The site on this bacterial four-helix bundle protein poses a mixed chemical problem: a binder has to cover exposed aromatic and aliphatic side chains while also accommodating the lysines and glutamates around them. Every structure here is a model, and each verdict on whether binding rises, falls or holds comes from computation, not measurement.

Target sequence: MPHAFDKLEVWKRSFNLTLRIYLEFEKYPIYALREQILRSSLSIPSNIAEGAERSSNKDFIRFLHIAKGSSAELRTQLMLVEKLNNHSSKTVTEMIKELNEISSMLHGLIERLKQQL

Starting minibinder, 82 residues: SDDEEKKDKEIRKLSEELEELFIKLFEVVFSDKPDKKKYKKIKKKIKKVIKEIEEVGGVDLEEFFDELVDIFTRIWKRRNGQ

Co-folded model of the target and the binder:
């Protein structure tokens, strides 16, 4: 199974989302929530890259689970932003959609790697 | 305003360039055929583009993205020795 194409694609999309989130939320007024959003978003591409360097599929899976956990945290934080704004913004809704797709890609990669154990 | 729209367009263009550079960094770091000159050039360009975004947007990106650059630097050293 060609790991290079799979890990590059999910990494690329998570990096794009991280950059979009930073630019959207860098001046978000609720400091504690802003910091959590930024940290959770960066954690996704960071852990994919860390795992992709590992030679063992078990280690890679471990890092991918961390990235998937960070994606779940970020989704919750974005949903909280929607609740605090008292309506859904198109930008945040699209970010949540992309995050769901990234989480699905992480799940698929984890399952493929498990088949190789 | 027109000034804010111009800044937003410039930031968007620089952000696309930054994404492309990080994709190239990923590719060169994980390549089976290491190219140290390309690796160093991409890293230098990433830092330059980050500073350009900071100047245009009045934002501080360095701390945020330095962590990611450091991860790729560590991976490069482990795979290629320098």
């Amino acid at each position: 199974m060609p790991h290079a194409f799979d890990k590059l694609e999910v990494w690329k999309r998570s990096f794009n989302l991280t950059l979009r989130i930073y630019l959207e939320f860098e001046k978000y007024p609720i400091y504690a929530l802003r910091e959590q959003i930024l940290r959770s978003s960066l954690s996704i591409p960071s852990n994919i890259a860390e795992g992709a360097e590992r030679s063992s599929n078990k280690d890679f899976i471990r890092f991918l689970h961390i990235a998937k956990g960070s994606s779940a945290e970020l989704r919750t934080q974005l949903m909280l932003v929607e609740k605090l704004n008292n309506h859904s913004s198109k930008t945040v809704t699209e970010m949540i959609k992309e995050l769901n797709e990234i989480s699905s890609m992480l799940h698929g990669l984890i399952e493929r790697l498990k088949q190789q154990l | 305003s027109d000034d804010e729209e111009k800044k937003d367009k410039e930031i968007r263009k620089l952000s696309e360039e930054l994404e492309e550079l990080f994709i190239k960094l990923f590719e060169v770091v994980f390549s089976d055929k290491p190219d140290k000159k390309k690796y160093k050039k991409i890293k230098k360009k990433i830092k330059k583009v980050i500073k350009e975004i900071e100047e245009v947007g009045g934002v501080d990106l360095e701390e945020f993205f330095d962590e990611l650059v450091d991860i790729f630097t560590r991976i490069w050293k482990r795979r290629n020795g320098q």

The binder meets the target with helix 1, helix 3 and the loop before helix 3. These cover target Trp11, Phe15, Leu19, Tyr22 and Leu42, and reach the acidic pair Glu50 and Glu53. Each candidate is made from the best design so far, called the parent, and compared with it. All changes are in the binder.

## Candidate 1: F72W

Phe72, on helix 3, rests against target Trp11 and Ala49. With tryptophan there, predicted binding is far weaker. No reliable bound arrangement emerges, possibly because the double ring needs more room than this spot offers.

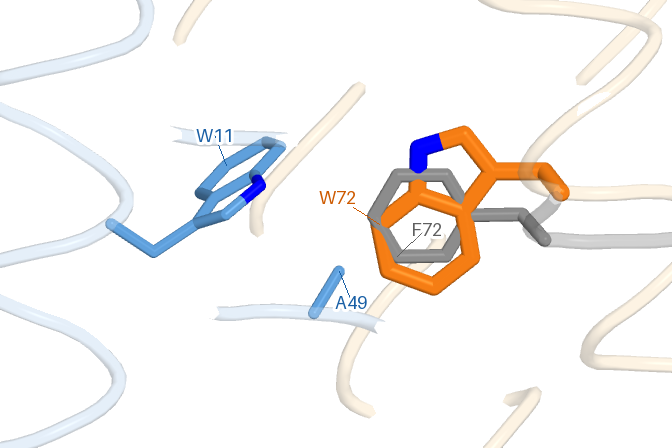
F72W beside target Trp11 and Ala49, with the old side chain in gray, the new one in orange and target residues in blue. In every panel, a dashed line is a polar contact in that particular model; the text follows the consensus of the predictions, so the two can differ.

## Candidate 2: L61I, F72Y

Loop residue Leu61 touches target Tyr22, and Phe72 again starts against target Trp11 and Ala49. The candidate scores far below the parent. Both replacements keep those contacts, and Tyr72 adds a hydrogen bond to Trp11, so the contacts do not explain the loss. Burying a hydroxyl may cost more than the bond returns.

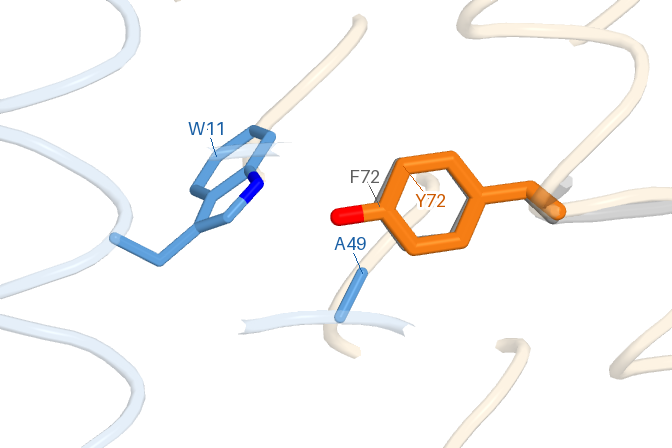
F72Y with target Trp11 and Ala49.

## Candidate 3: L61V, L68Y

Leu61 lies against target Tyr22, and Leu68 of helix 3 against target Phe15. Together the changes are predicted to be harmful. Val61 keeps its contact, while Tyr68 reaches beyond Phe15 to target Leu42, Pro45 and Thr18, hydrogen-bonding to the last. More contact is not necessarily a better fit: the ring may crowd the interface, or valine may cover Tyr22 less well.

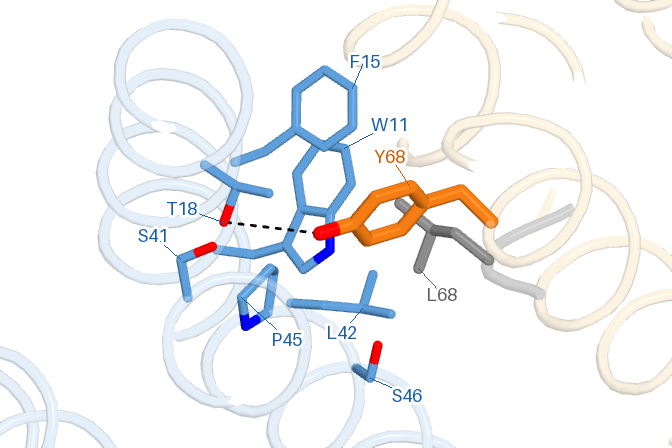
L68Y among target residues including Phe15, Thr18, Leu42 and Pro45.

## Candidate 4: F22R, R74V, R78Q

Phe22 of helix 1 sits on target Trp11 and Phe15. On helix 3, Arg74 and Arg78 form salt bridges with target Glu50 and Glu53, respectively. Predicted binding is much weaker, and the binder's placement becomes uncertain. Putting a charge against the aromatic patch and removing the salt bridges could each contribute.

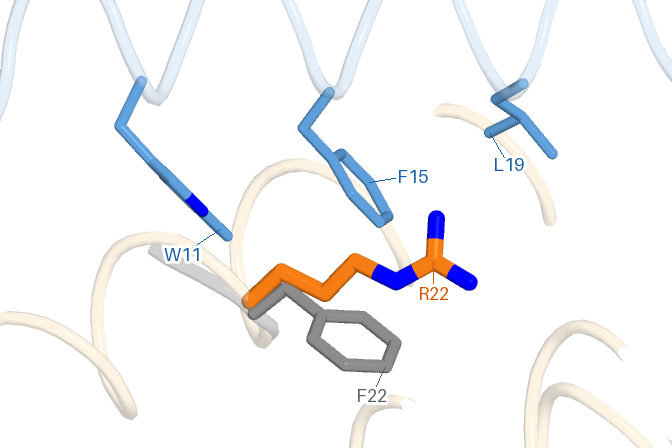
F22R laid onto the parent's pose, near target Trp11, Phe15 and Leu19.

## Candidate 5: V59T, I71F, R78K

Val59 in the loop touches target Glu26, Ile71 on helix 3 touches target Ser46 and Glu50, and Arg78 pairs with target Glu53. This set scores far below the parent, with no dependable model of the complex. Lysine preserves the charge, so its shorter reach or the bulk of Phe71 may be at fault, though no change is isolated.

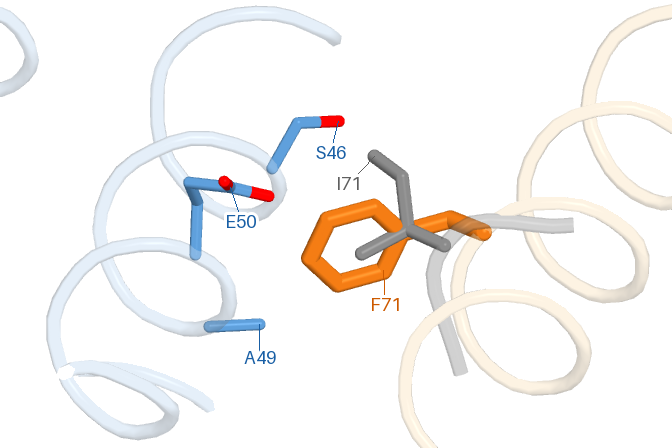
I71F with target Ser46, Ala49 and Glu50.

## Candidate 6: F64H

Phe64 of helix 3 nestles among target Thr18, Tyr22, Leu38 and Leu42. Histidine is predicted to be very harmful. The complex is no longer well defined, probably because a smaller, polar ring is a poor match for this largely hydrophobic pocket.

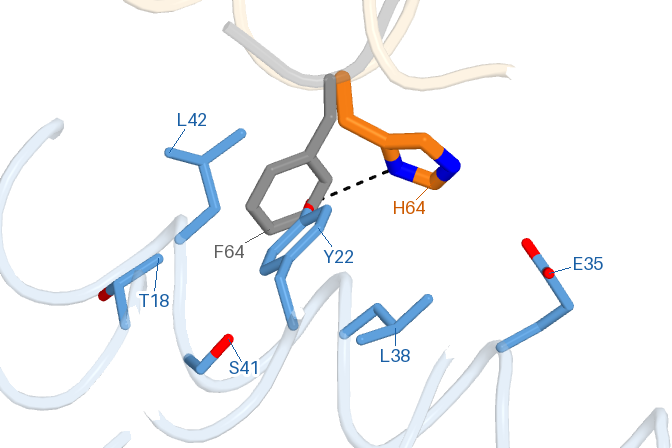
F64H among target residues including Thr18, Tyr22, Leu38 and Leu42.

## Candidate 7: L61Q, R78E

Leu61 covers target Tyr22, and Arg78 pairs with target Glu53 while lying near target Arg54. Predicted binding is far weaker, and no clear pose results. Glutamate might suit Arg54, but it would likely repel Glu53, and glutamine gives Tyr22 a more polar partner.

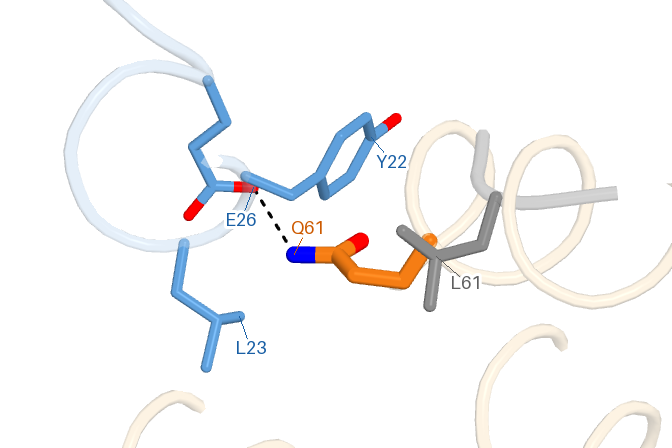
L61Q with target Tyr22, Leu23 and Glu26.

## Candidate 8: G57Y, I71Y

Gly57 of helix 2 only grazes target Lys27, while Ile71 meets target Ser46 and Glu50. The two tyrosines score far below the parent and leave the binding mode unresolved. As in candidate 5, a ring at position 71 may be too large, though losing the glycine could also matter.

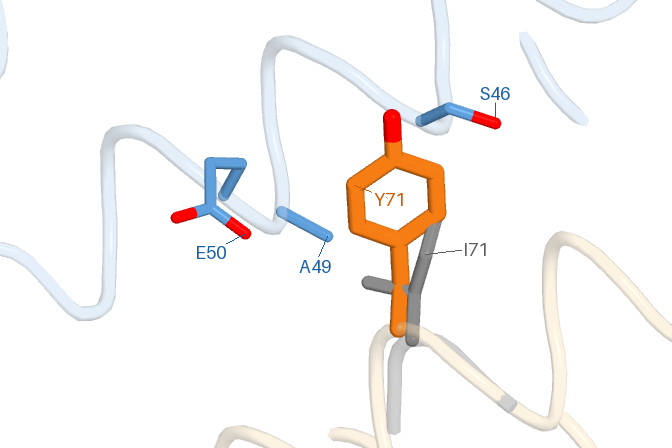
I71Y with target Ser46, Ala49 and Glu50.

## Candidate 9: R78Y

Arg78, which lies along target Glu53 and balances its charge, is now changed alone. Predicted binding is much weaker, with no trustworthy pose. This suggests that the arginine's pairing with Glu53 outweighs any repulsion from target Arg54.

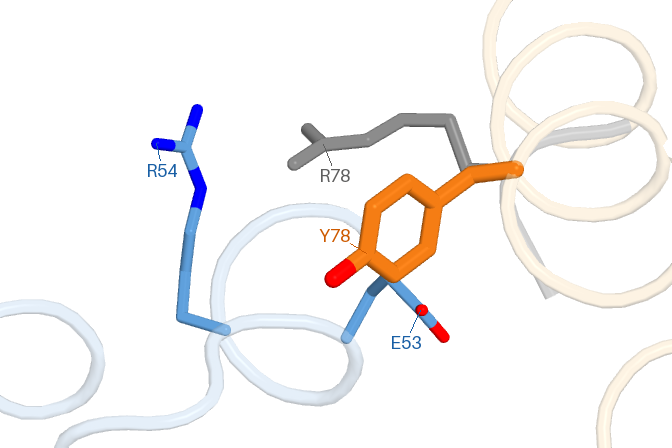
R78Y with target Glu53 and Arg54.

## Candidate 10: I23R, R74H

Ile23 of helix 1 leans on target Lys12, and Arg74 pairs with target Glu50. The combination is predicted to be very harmful, and its contacts cannot be assigned reliably. Arg23 would bring positive charge close to Lys12, while a short, mostly neutral histidine probably cannot keep the salt bridge.

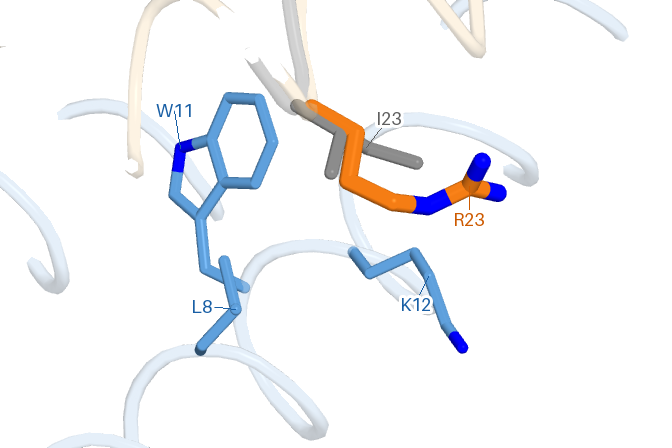
I23R with target Leu8, Trp11 and Lys12.

## Candidate 11: F22Y, D60G, I71L

Phe22 contacts target Trp11 and Phe15, the backbone of loop residue Asp60 hydrogen-bonds to target Tyr22, and Ile71 contacts target Ser46 and Glu50. The candidate scores below the parent. The new tyrosine keeps only Phe15, Gly60 loses the hydrogen bond, and Leu71 keeps only Ser46. Binder Phe64, Phe65 and Phe72 also lose some contact, suggesting a general loosening.

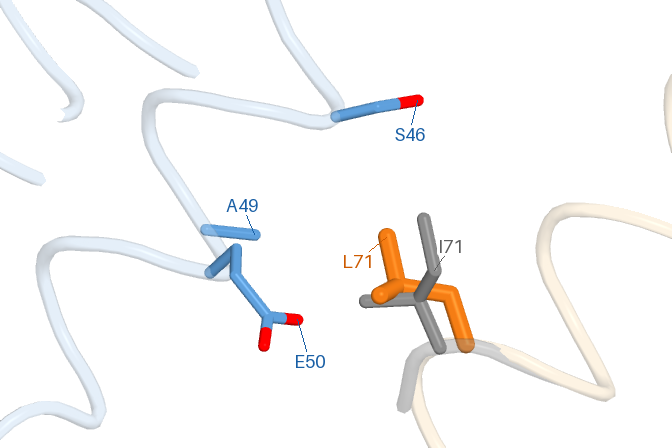
I71L with target Ser46, Ala49 and Glu50.

## Candidate 12: L18W, E19F, L61I

On helix 1, Leu18 brushes target Phe15 and Leu19, while Glu19 touches target Phe15 and hydrogen-bonds to target Asn16. Leu61 meets target Tyr22. Predicted binding is far weaker, and no convincing complex forms. Two adjacent large rings may hold helix 1 off the target.

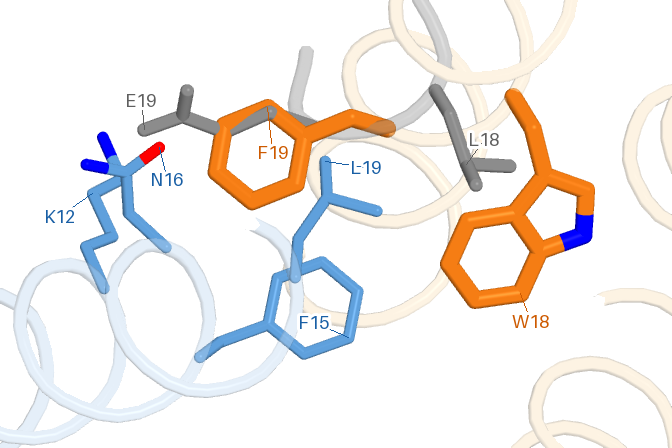
E19F and L18W with target Lys12, Phe15, Asn16 and Leu19.

## Candidate 13: V69I

The parent is still the starting design, in which Val69 of helix 3 makes no consistent target contact. Isoleucine is predicted to be helpful, and this candidate becomes the parent. Ile69 makes no consistent contact either, and binder Ile71 loses its contact with target Glu50, so the interface does not explain the gain. Better packing within the binder is one possibility.

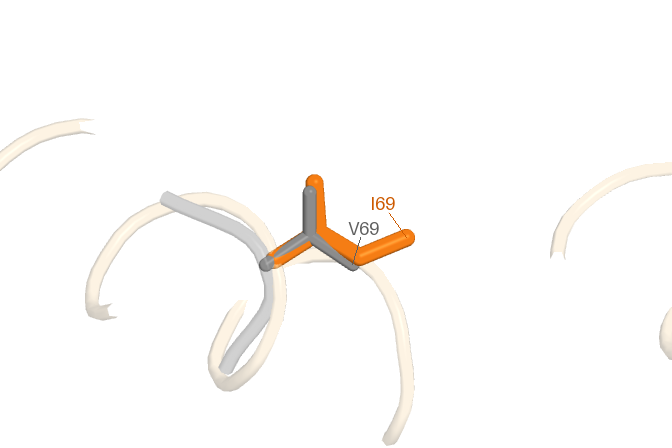
V69I, with no target residue close enough to be drawn.

## Candidate 14: E19V, F72L

Glu19 lies against target Phe15 and Asn16, hydrogen-bonding to the latter, and Phe72 against target Trp11 and Ala49. Predicted binding is stronger, and both changes join V69I in the parent.

Val19 keeps the packing without the hydrogen bond, while Leu72 only skims Trp11 and Ala49. Binder Phe26 now reaches target Ala49, and binder Phe65 reaches target Thr18 and Leu42, although a backbone hydrogen bond from binder Gly58 to target Lys27 is lost. Smaller side chains may let the helices settle closer, but neither change can be credited alone.

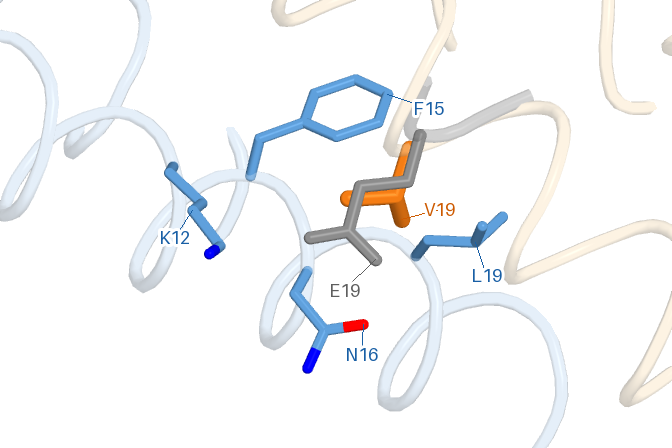
E19V with target Lys12, Phe15, Asn16 and Leu19.

## Candidate 15: F64D

Phe64 still occupies the pocket formed by target Thr18, Tyr22, Leu38 and Leu42. Aspartate scores far below the parent. The binder adopts a different pose, with Asp64 near the like charge of target Glu9. The pocket presumably cannot repay the cost of stripping water from a carboxylate.

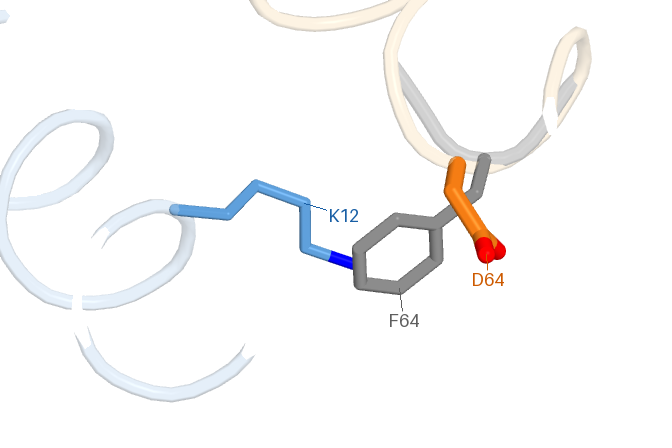
F64D near target Lys12, with the parent laid onto the new pose.

## Candidate 16: F26H, E62K, I71T

Phe26 of helix 1 touches target Leu8, Trp11 and Ala49. On helix 3, Glu62 has no regular target partner, and Ile71 lies by target Ser46 and Glu50. These changes are predicted to be very harmful. The binder shifts: His26 meets target Trp11, Lys12 and Phe15, Thr71 makes only faint contact, and Val19 moves from target Phe15 and Asn16 to Leu19. Making two hydrophobic contacts more polar may let the helices slide.

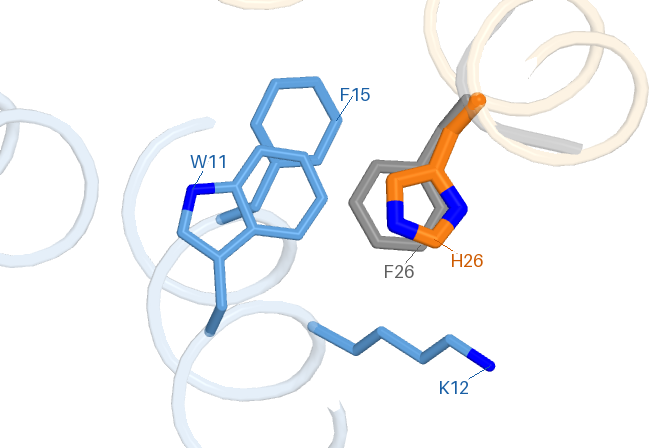
F26H near target Trp11, Lys12 and Phe15, with the parent laid onto the new pose.

## Candidate 17: I23V, F26W, D60K

Ile23 touches target Lys12, Phe26 covers target Leu8, Trp11 and Ala49, and the Asp60 backbone bonds to target Tyr22. The candidate scores above the parent, and all three changes are carried forward.

Trp26 keeps the old contacts and adds target Lys7 and Ala52. Val23 touches both Leu8 and Lys12, and Lys60 preserves the backbone hydrogen bond. Binder Glu20 gains a salt bridge with target Lys12, and binder Leu72 settles against target Trp11, while binder Phe65 leaves target Leu42. The broad indole spanning two target helices is a plausible cause, but it is not tested alone.

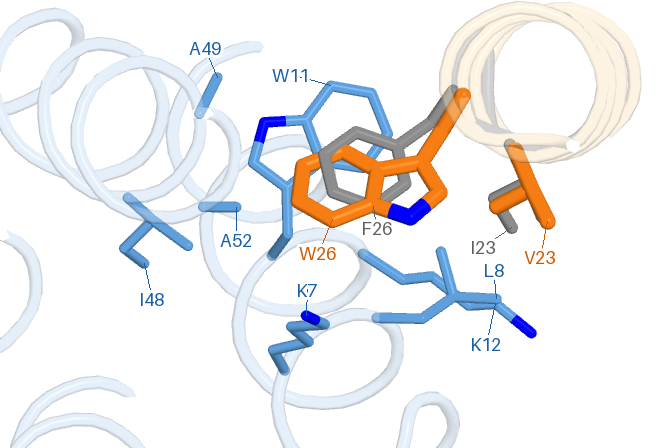
F26W and I23V among target residues including Lys7, Leu8, Trp11, Lys12, Ala49 and Ala52.

## Candidate 18: F64D

Aspartate is tried in the new parent, where Phe64 again contacts target Thr18, Tyr22, Leu38 and Leu42. Predicted binding is far weaker, this time with no settled pose. The gains elsewhere apparently cannot make up for losing the ring from this pocket.

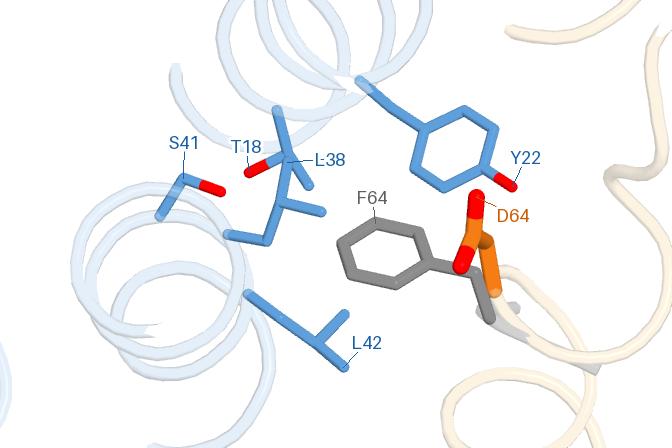
F64D laid onto the parent's pose, near target Thr18, Tyr22, Leu38, Ser41 and Leu42.

## The resulting design

Candidate 17 is the best overall, carrying E19V, I23V, F26W, D60K, V69I and F72L. Its predicted binding is far stronger than that of the starting design, and its interface is modelled with confidence.

Final sequence: SDDEEKKDKEIRKLSEELVELFVKLWEVVFSDKPDKKKYKKIKKKIKKVIKEIEEVGGVKLEEFFDELIDILTRIWKRRNGQ

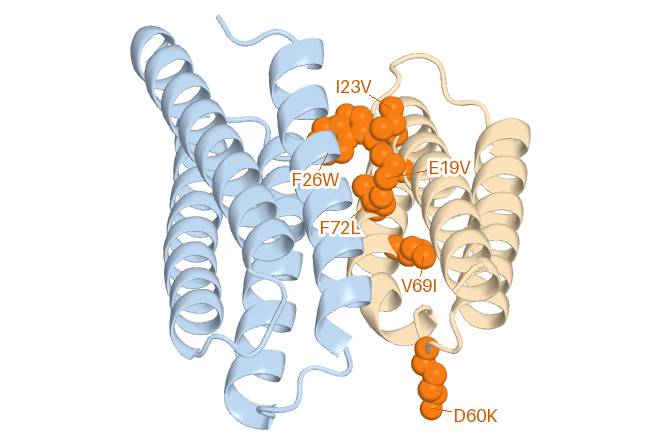
The final complex, with the target in pale blue, the binder in pale orange and side chains that differ from the start as orange spheres.

## What this target wants

The predictions favor a hydrophobic face with matched charges at its edges. Binder Phe64 fills the pocket between target Tyr22, Leu38 and Leu42, while binder Phe22 and Trp26 cover the region around target Trp11 and Phe15. Aliphatic residues fit around these rings: valine at binder positions 19 and 23, leucine at 61, 68 and 72, and isoleucine at 71. Isoleucine is also favored at 69, outside the interface. At the edges, binder Arg74, Arg78 and Glu20 pair with target Glu50, Glu53 and Lys12, respectively, and binder position 60 holds target Tyr22 through its backbone.

Single changes give the clearest predicted warnings: avoid histidine or aspartate at 64, tryptophan at 72 and tyrosine in place of Arg78. Combined changes argue, less firmly, against rings at 71, more polar side chains at 22, 26 and 61, and positive charge facing target Lys12.